Researcher: The target is the Na+-translocating membrane potential-generating system MpsC domain-containing protein from Acetobacterium: MFTSDEKKRLLKTIADLLKEYRGAGPKSHYIKYCEQEIHIVVSGTLSPVEKYLVQTFGQEYIDAVYKFYYLTVEQAIQKMDQVFDGKHQMKLLEWEPDFLNDRVVYRIKHK

The starting nanobody, numbered sequentially along its chain, is: EVQLVESGGGVVQPGGSLRLSCVASRIGYVILLAAWYRQTPGNQRDWLATINTSGDAEYADSVKGRFTVSRDNAKNTVYLQMNSLRPEDTALYYCRDSSGRYWGQGTLVTVSS

Modelled complex:
Amino acid sequence: MFTSDEKKRLLKTIADLLKEYRGAGPKSHYIKYCEQEIHIVVSGTLSPVEKYLVQTFGQEYIDAVYKFYYLTVEQAIQKMDQVFDGKHQMKLLEWEPDFLNDRVVYRIKHK
Amino acid sequence: EVQLVESGGGVVQPGGSLRLSCVASRIGYVILLAAWYRQTPGNQRDWLATINTSGDAEYADSVKGRFTVSRDNAKNTVYLQMNSLRPEDTALYYCRDSSGRYWGQGTLVTVSS
């Protein structure tokens, strides 16, 4: 289980990592804590150009670029786990981007 | 649109083995973070295993040691090797891709004596 202090630290860590990899923090994010998983919901990470391309070309654009968006996700999860010295053994189970709504859900197993 | 296609399901005796496969229907689509789930009637899908692009895998406690997820990136294919099968492993098995948007149709595994 995550303590109140750990929950505050995790929220900041997510914002810092998104700023590092995306160039800016998200418009919003929150964490849903479950027994063996956390669900991180992030909104507002696409730039104006990226939103234009998604809106104009739809799934064709998304299918062409999704792998580039994924390239850093595995590294970011590892860095997030390292913030807690591996105490929670966080492992990414699912990455669920919704480019049309500028929203991503990360499903992460924890101890 | 991309469709994941599972195969390899069937009927086996308890203690038997099966190997499931998952491929993408569209040439050029790359399976990234892959996961296997199973579902019995009236229940939600249960997570079983996830494998990342580097081949690092994570398992649910219920299948650890009996099931192995693997991938062949050259064939863009993900596998689930199921050993020491039990009647409680009877379910519809689904593959899911890392984009979170693509599921397979499922392949049925029946373990019965």

Modeller: All structures and binding outcomes here are computational predictions, not measurements.

Researcher: What does the first step, S99G, do?

Modeller: The binder's Ser99, in CDR3, only grazes target Trp95 and Pro97. With glycine the modelled interface improves, and this design becomes the reference on which the next step builds. Gly99 forms a backbone-to-backbone hydrogen bond with target Trp95, and framework Trp47 gains contact with target Arg107. Removing the side chain probably lets the loop approach the target's strand.

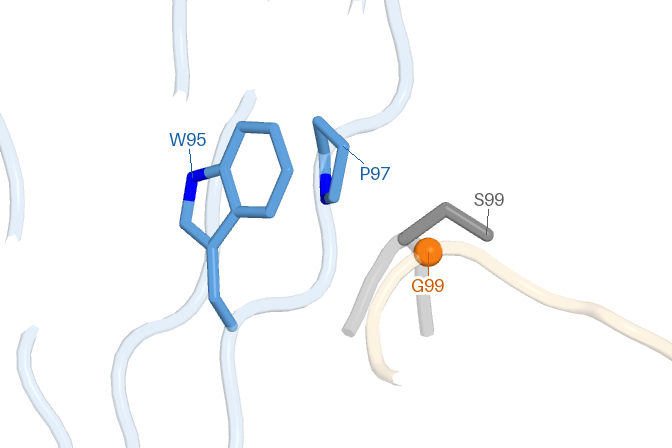
S99G beside target Trp95 and Pro97, with the old side chain in gray, the new in orange and target residues in blue. Only one of the repeated predictions is pictured each time, with dashes for its possible hydrogen bonds; the description keeps to bonds found in a majority of the models.

Researcher: And L33F in CDR1?

Modeller: Binder Leu33 rests against target Tyr70, Leu92 and Glu94, between a helix and a strand. The variant ranks lower, so leucine stays. Phenylalanine keeps those contacts and adds target Leu93, but the backbone of binder Tyr59 loses its hydrogen bond to target Lys109. The larger ring may nudge the binder out of position.

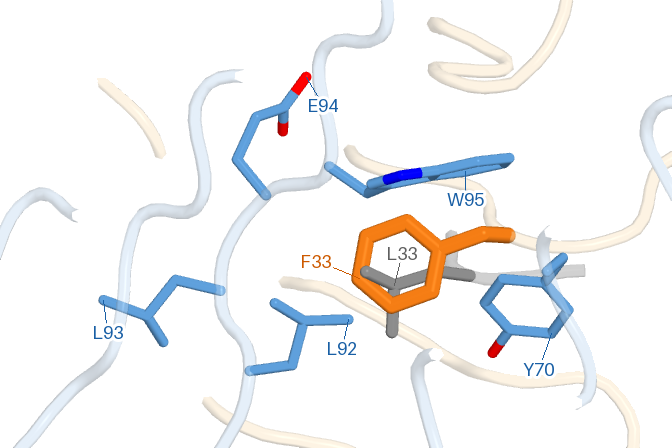
L33F among target Tyr70, Leu92, Leu93 and Glu94.

Researcher: What about Y29S, L32Y and S98T together?

Modeller: In CDR1, Tyr29 touches and hydrogen-bonds to target Tyr66, while Leu32 lies against target Tyr66, Lys67 and Tyr70. In CDR3, Ser98 touches target Trp95 and hydrogen-bonds to its backbone and to target Glu94. Predicted affinity is higher, and all three substitutions enter the reference. Ser29 has no lasting contact, Tyr32 keeps leucine's partners, and Thr98 leans on target Glu94. The contacts do not explain the gain, and no single substitution can be credited.

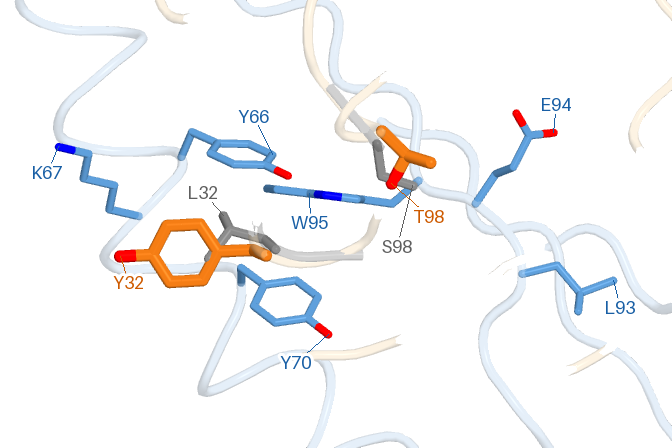
S98T and L32Y with target Tyr66, Lys67, Tyr70, Glu94 and Trp95.

Researcher: How do T53S, R96Q and T98P fare?

Modeller: Thr53 in CDR2 just brushes target Tyr70. In CDR3, Arg96 forms salt bridges with target Glu94 and Glu96, and Thr98 touches the same Glu94. This design is far inferior by the score and is dropped. It has no reliable bound arrangement. Losing the positive charge or constraining the loop with proline could each be responsible.

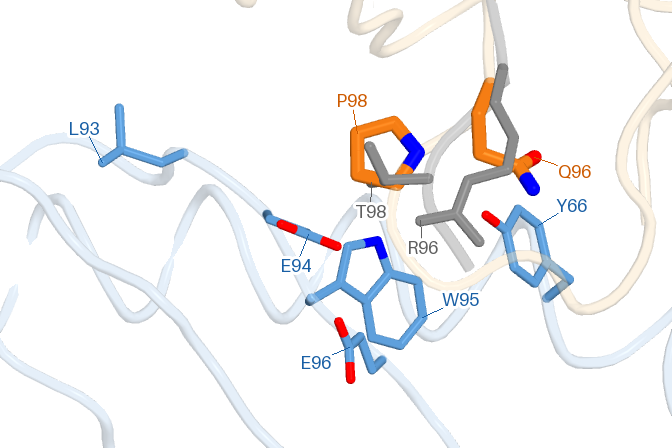
T98P and R96Q near target Glu94, Trp95 and Glu96.

Researcher: What happens with Y32L, a return to leucine?

Modeller: Binder Tyr32 sits against target Tyr66, Lys67 and Tyr70. The reversal is predicted to strengthen binding and gives the new reference. Leu32 touches target Lys67 and Tyr70, the backbones of binder Val30 and Thr53 gain hydrogen bonds to target Lys67 and Glu74 respectively, and binder Asn52 meets that glutamate too. The smaller side chain may seat both loops better along the helix, suggesting that the earlier triple gained despite its tyrosine.

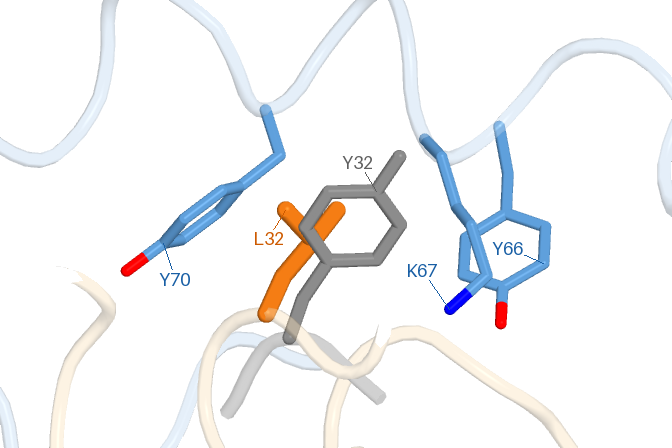
Y32L against target Tyr66, Lys67 and Tyr70.

Researcher: And I31L with R101Q?

Modeller: Ile31 in CDR1 scarcely reaches target Lys67, and Arg101 in CDR3 rests on target Gln59. Predicted affinity is essentially unchanged, so the reference stands. Leu31 finds no steady partner, while Gln101 keeps the Gln59 contact and hydrogen-bonds to the backbone of target Pro97. Both positions seem to tolerate these changes, with no net benefit from the added bond.

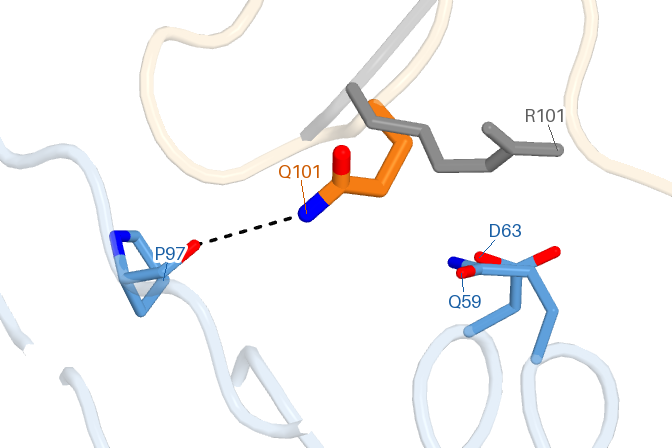
R101Q near target Gln59, Asp63 and Pro97.

Researcher: What comes of R26E, L32Q and G99Q?

Modeller: Arg26 in CDR1 has no persistent contact, binder Leu32 touches target Lys67 and Tyr70, and binder Gly99 bonds to the backbone of target Trp95. The variant ranks far lower and is discarded. It cannot be placed on the target with confidence. Plausibly, glutamine gives up hydrophobic packing at 32 or crowds the strand at 99, though the charge reversal at 26 may also matter.

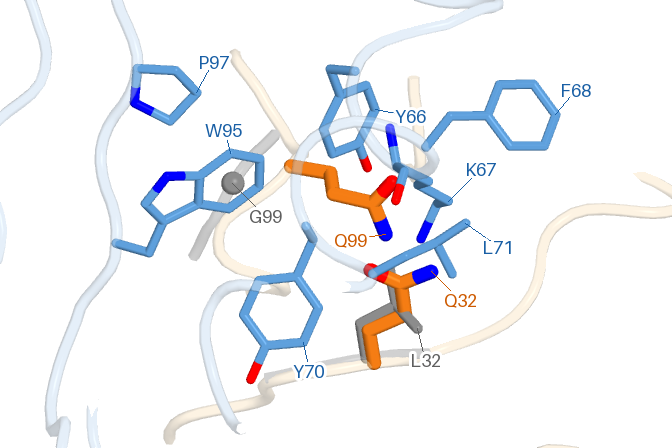
G99Q and L32Q, laid onto the earlier design's pose, with target Tyr66, Lys67, Tyr70 and Trp95.

Researcher: Suppose the substitutions are N52D, T53R and G99T.

Modeller: In CDR2, Asn52 touches target Glu74, and Thr53 hydrogen-bonds to it through both backbone and side chain. Binder Gly99 pairs with target Trp95. The modelled interface deteriorates, and none is kept. Asp52 and Arg53 form salt bridges with target Lys91 and Glu74 respectively, while Thr99 lies against target Tyr66 and Trp95. The former hydrogen bonds at 53 and 99 are gone, and the new charge pairs apparently do not compensate.

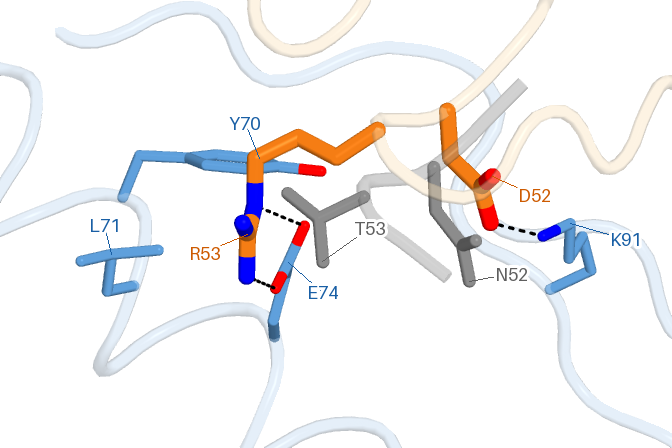
T53R and N52D with target Tyr70, Leu71, Glu74 and Lys91.

Researcher: What does T98A do alone?

Modeller: In the current reference, binder Thr98 touches target Glu94 and hydrogen-bonds to the backbone of target Trp95. Alanine is predicted to weaken binding greatly, so threonine remains. Ala98 contacts target Tyr70 and Trp95 without that bond, and binder Tyr102 loses its hold on target Asp63. A hydroxyl here, which the original serine also has, probably anchors CDR3 to the strand.

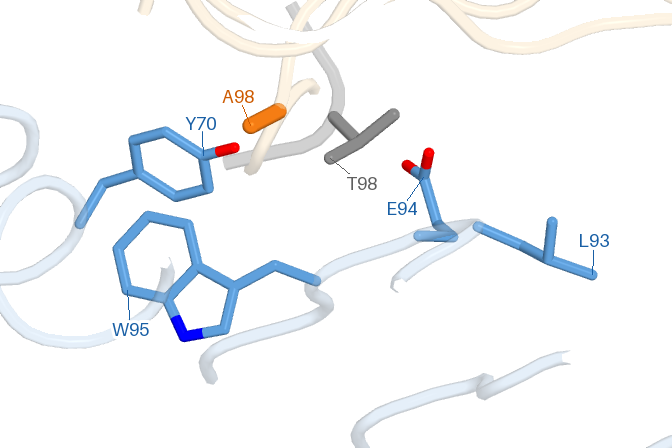
T98A beside target Tyr70, Glu94 and Trp95.

Researcher: How about V30A, L33M and D97I?

Modeller: The backbone of binder Val30 hydrogen-bonds to target Lys67, which also forms a salt bridge with Asp97 in CDR3. Binder Leu33 meets target Tyr70, Leu92 and Glu94. Predicted affinity is much lower, leaving the reference as it is. Met33 retains leucine's partners, but Ala30 and Ile97 make no stable contacts, and CDR2 loses some of its grip on target Glu74. Releasing Lys67 is one possible cause, although the three effects cannot be separated.

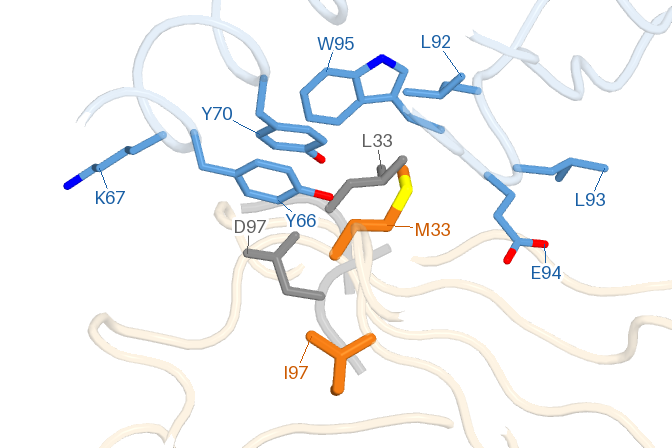
L33M and D97I with target Lys67, Tyr70, Leu92 and Glu94.

Researcher: And L33Y by itself?

Modeller: This replaces the same leucine between target Tyr70, Leu92 and Glu94. The design ranks far below the reference and is set aside. No dependable pose emerges. Tyrosine may be too bulky, and its hydroxyl may be costly to bury there.

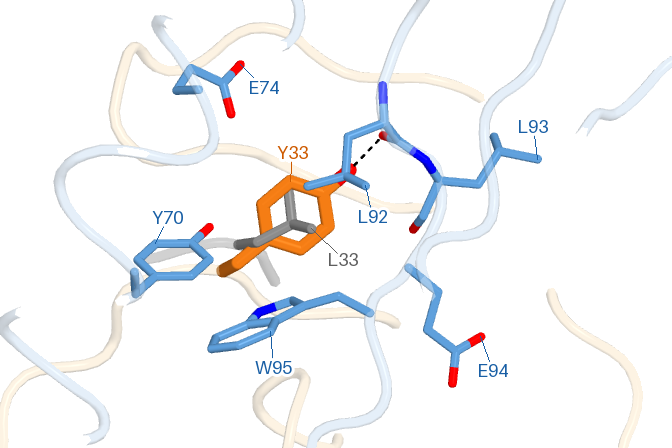
L33Y among target Tyr70, Glu74, Leu92 and Glu94.

Researcher: What about a smaller residue, with L33V?

Modeller: Again the starting point is leucine's packing against target Tyr70, Leu92 and Glu94. Valine is also far inferior by the score, so binder Leu33 stays. The variant's placement is uncertain, but valine is shorter and branches nearer the backbone, so it probably fills the space poorly. The site seems to select for shape as well as hydrophobicity.

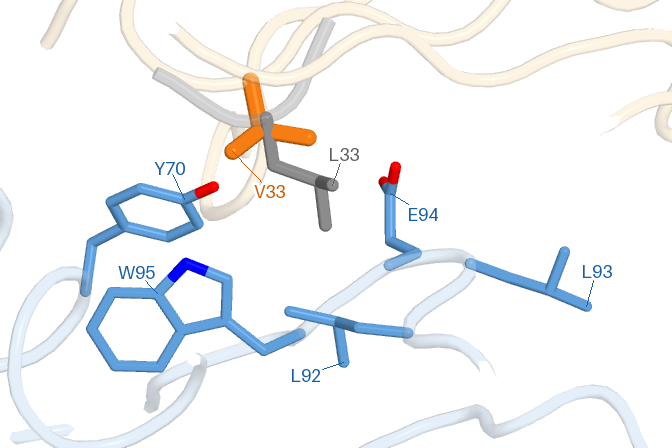
L33V with target Tyr70, Leu92, Glu94 and Trp95.

Researcher: What follows from T53H, E58Q and G99W?

Modeller: Binder Thr53 bonds to target Glu74, and binder Gly99 to target Trp95. Glu58 in CDR2 lies against target Lys91 and Leu93 and forms a salt bridge with target Lys109. The combination is predicted to weaken binding sharply and is not carried forward. Without a trustworthy complex, there are no new contacts to read. Tryptophan may not fit where glycine sits, and the other substitutions may disrupt CDR2's polar contacts.

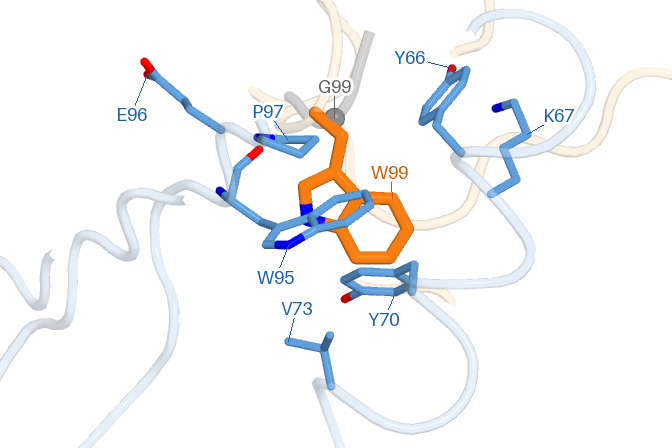
G99W, laid onto the earlier design's pose, near target Tyr66, Tyr70, Trp95 and Pro97.

Researcher: And N52T with G100V?

Modeller: Binder Asn52 rests on target Glu74, while Gly100 in CDR3 hardly meets target Tyr66. The pair ranks higher and becomes the reference. Thr52 keeps the Glu74 contact, and both Val100 and binder Asp97 now press against Tyr66. Covering more of that aromatic ring is a plausible benefit, but neither substitution is tested alone.

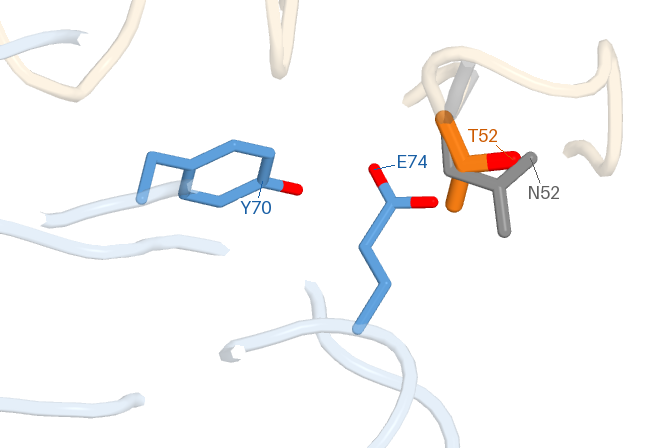
N52T beside target Tyr70 and Glu74.

Researcher: How does D97S with G99K compare?

Modeller: Binder Asp97 now touches and hydrogen-bonds to target Tyr66, and binder Gly99 still pairs with target Trp95. Predicted affinity is far lower, so both are retained. The variant has no well-defined binding position. Serine may fall short of the tyrosine, while lysine would bring a long, charged side chain into an apparently tight space.

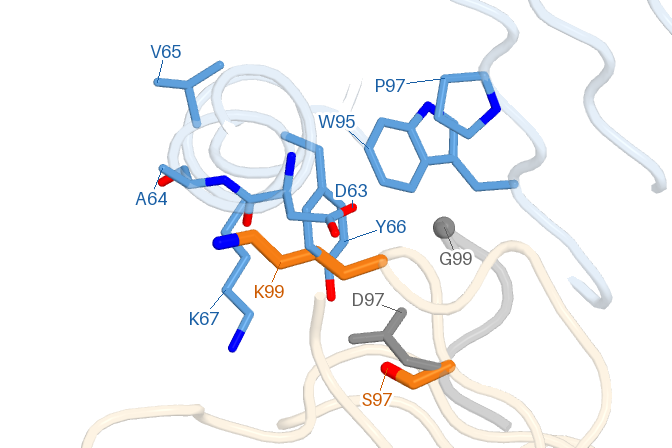
G99K and D97S, laid onto the earlier design's pose, with target Tyr66, Lys67, Trp95 and Pro97.

Researcher: What does T98P do on its own?

Modeller: Binder Thr98 contacts target Glu94 and bonds to the backbone of target Trp95. The modelled interface deteriorates severely, and the reference holds. No convincing pose remains. Proline lacks the hydroxyl and restricts the backbone, so it may be enough to account for the earlier result with T53S and R96Q.

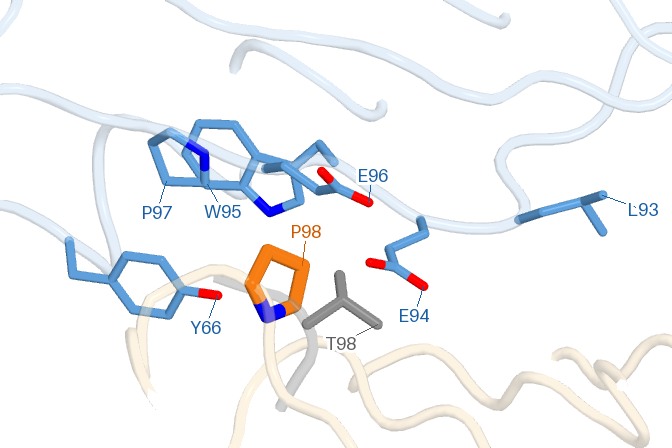
T98P near target Glu94, Trp95 and Glu96.

Researcher: And R96H with T98V?

Modeller: Binder Arg96 forms a salt bridge with target Glu96, and binder Thr98 engages target Glu94 and Trp95. This variant ranks much lower and is not adopted. Its bound geometry is unresolved. Valine resembles threonine in shape but has no hydroxyl, which fits the pattern at 98. However, histidine is shorter than arginine and mostly uncharged, so a lost salt bridge could contribute too.

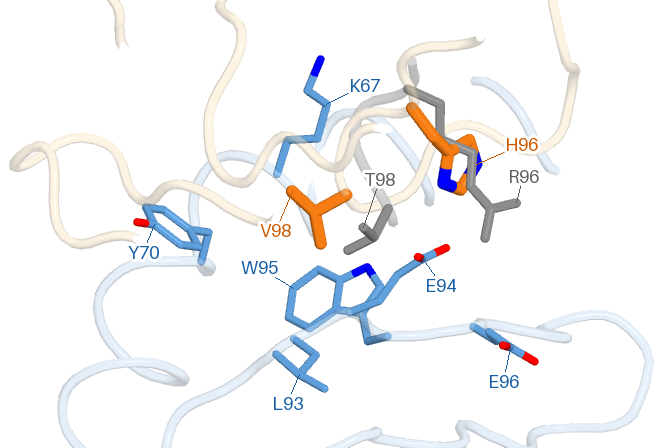
T98V and R96H with target Glu94, Trp95 and Glu96.

Researcher: Which design is best overall?

Modeller: The one carrying Y29S, N52T, S98T, S99G and G100V. It ranks far above the start, and its interface is predicted with confidence. Its sequence is: EVQLVESGGGVVQPGGSLRLSCVASRIGSVILLAAWYRQTPGNQRDWLATITTSGDAEYADSVKGRFTVSRDNAKNTVYLQMNSLRPEDTALYYCRDTGVRYWGQGTLVTVSS

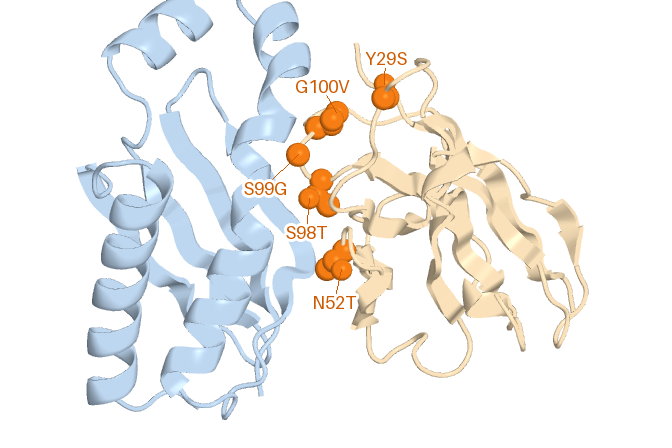
The whole final complex, with the target in pale blue, the binder in pale orange and side chains that differ from the start as orange spheres.

Researcher: What does this target want from a binder?

Modeller: The predictions favor a binder that spans the target's helix around Tyr66, Tyr70 and Glu74 and its strand from Lys91 to Asp98. In CDR1, they favor leucine at 32 over tyrosine, and leucine at 33 over aromatic residues or valine. In CDR3, they favor a small hydroxyl-bearing residue at 98 and glycine at 99, both hydrogen-bonded to the backbone of target Trp95.

Other preferences rest on combined substitutions and are less certain: binder Arg96 and Glu58 opposite the charges of target Glu96 and Lys109, binder Asp97 and Val100 against target Tyr66, and threonines at 52 and 53 beside target Glu74. Binder Tyr37, Trp47 and Thr50 also contact the strand, but no alternatives are tested.

The predictions argue against alanine or proline at 98 and, more tentatively, against large side chains at 99 or removing the charges at 96 and 97. Overall, they favor preserving close fit and backbone hydrogen bonds over adding bulk or new salt bridges at their expense.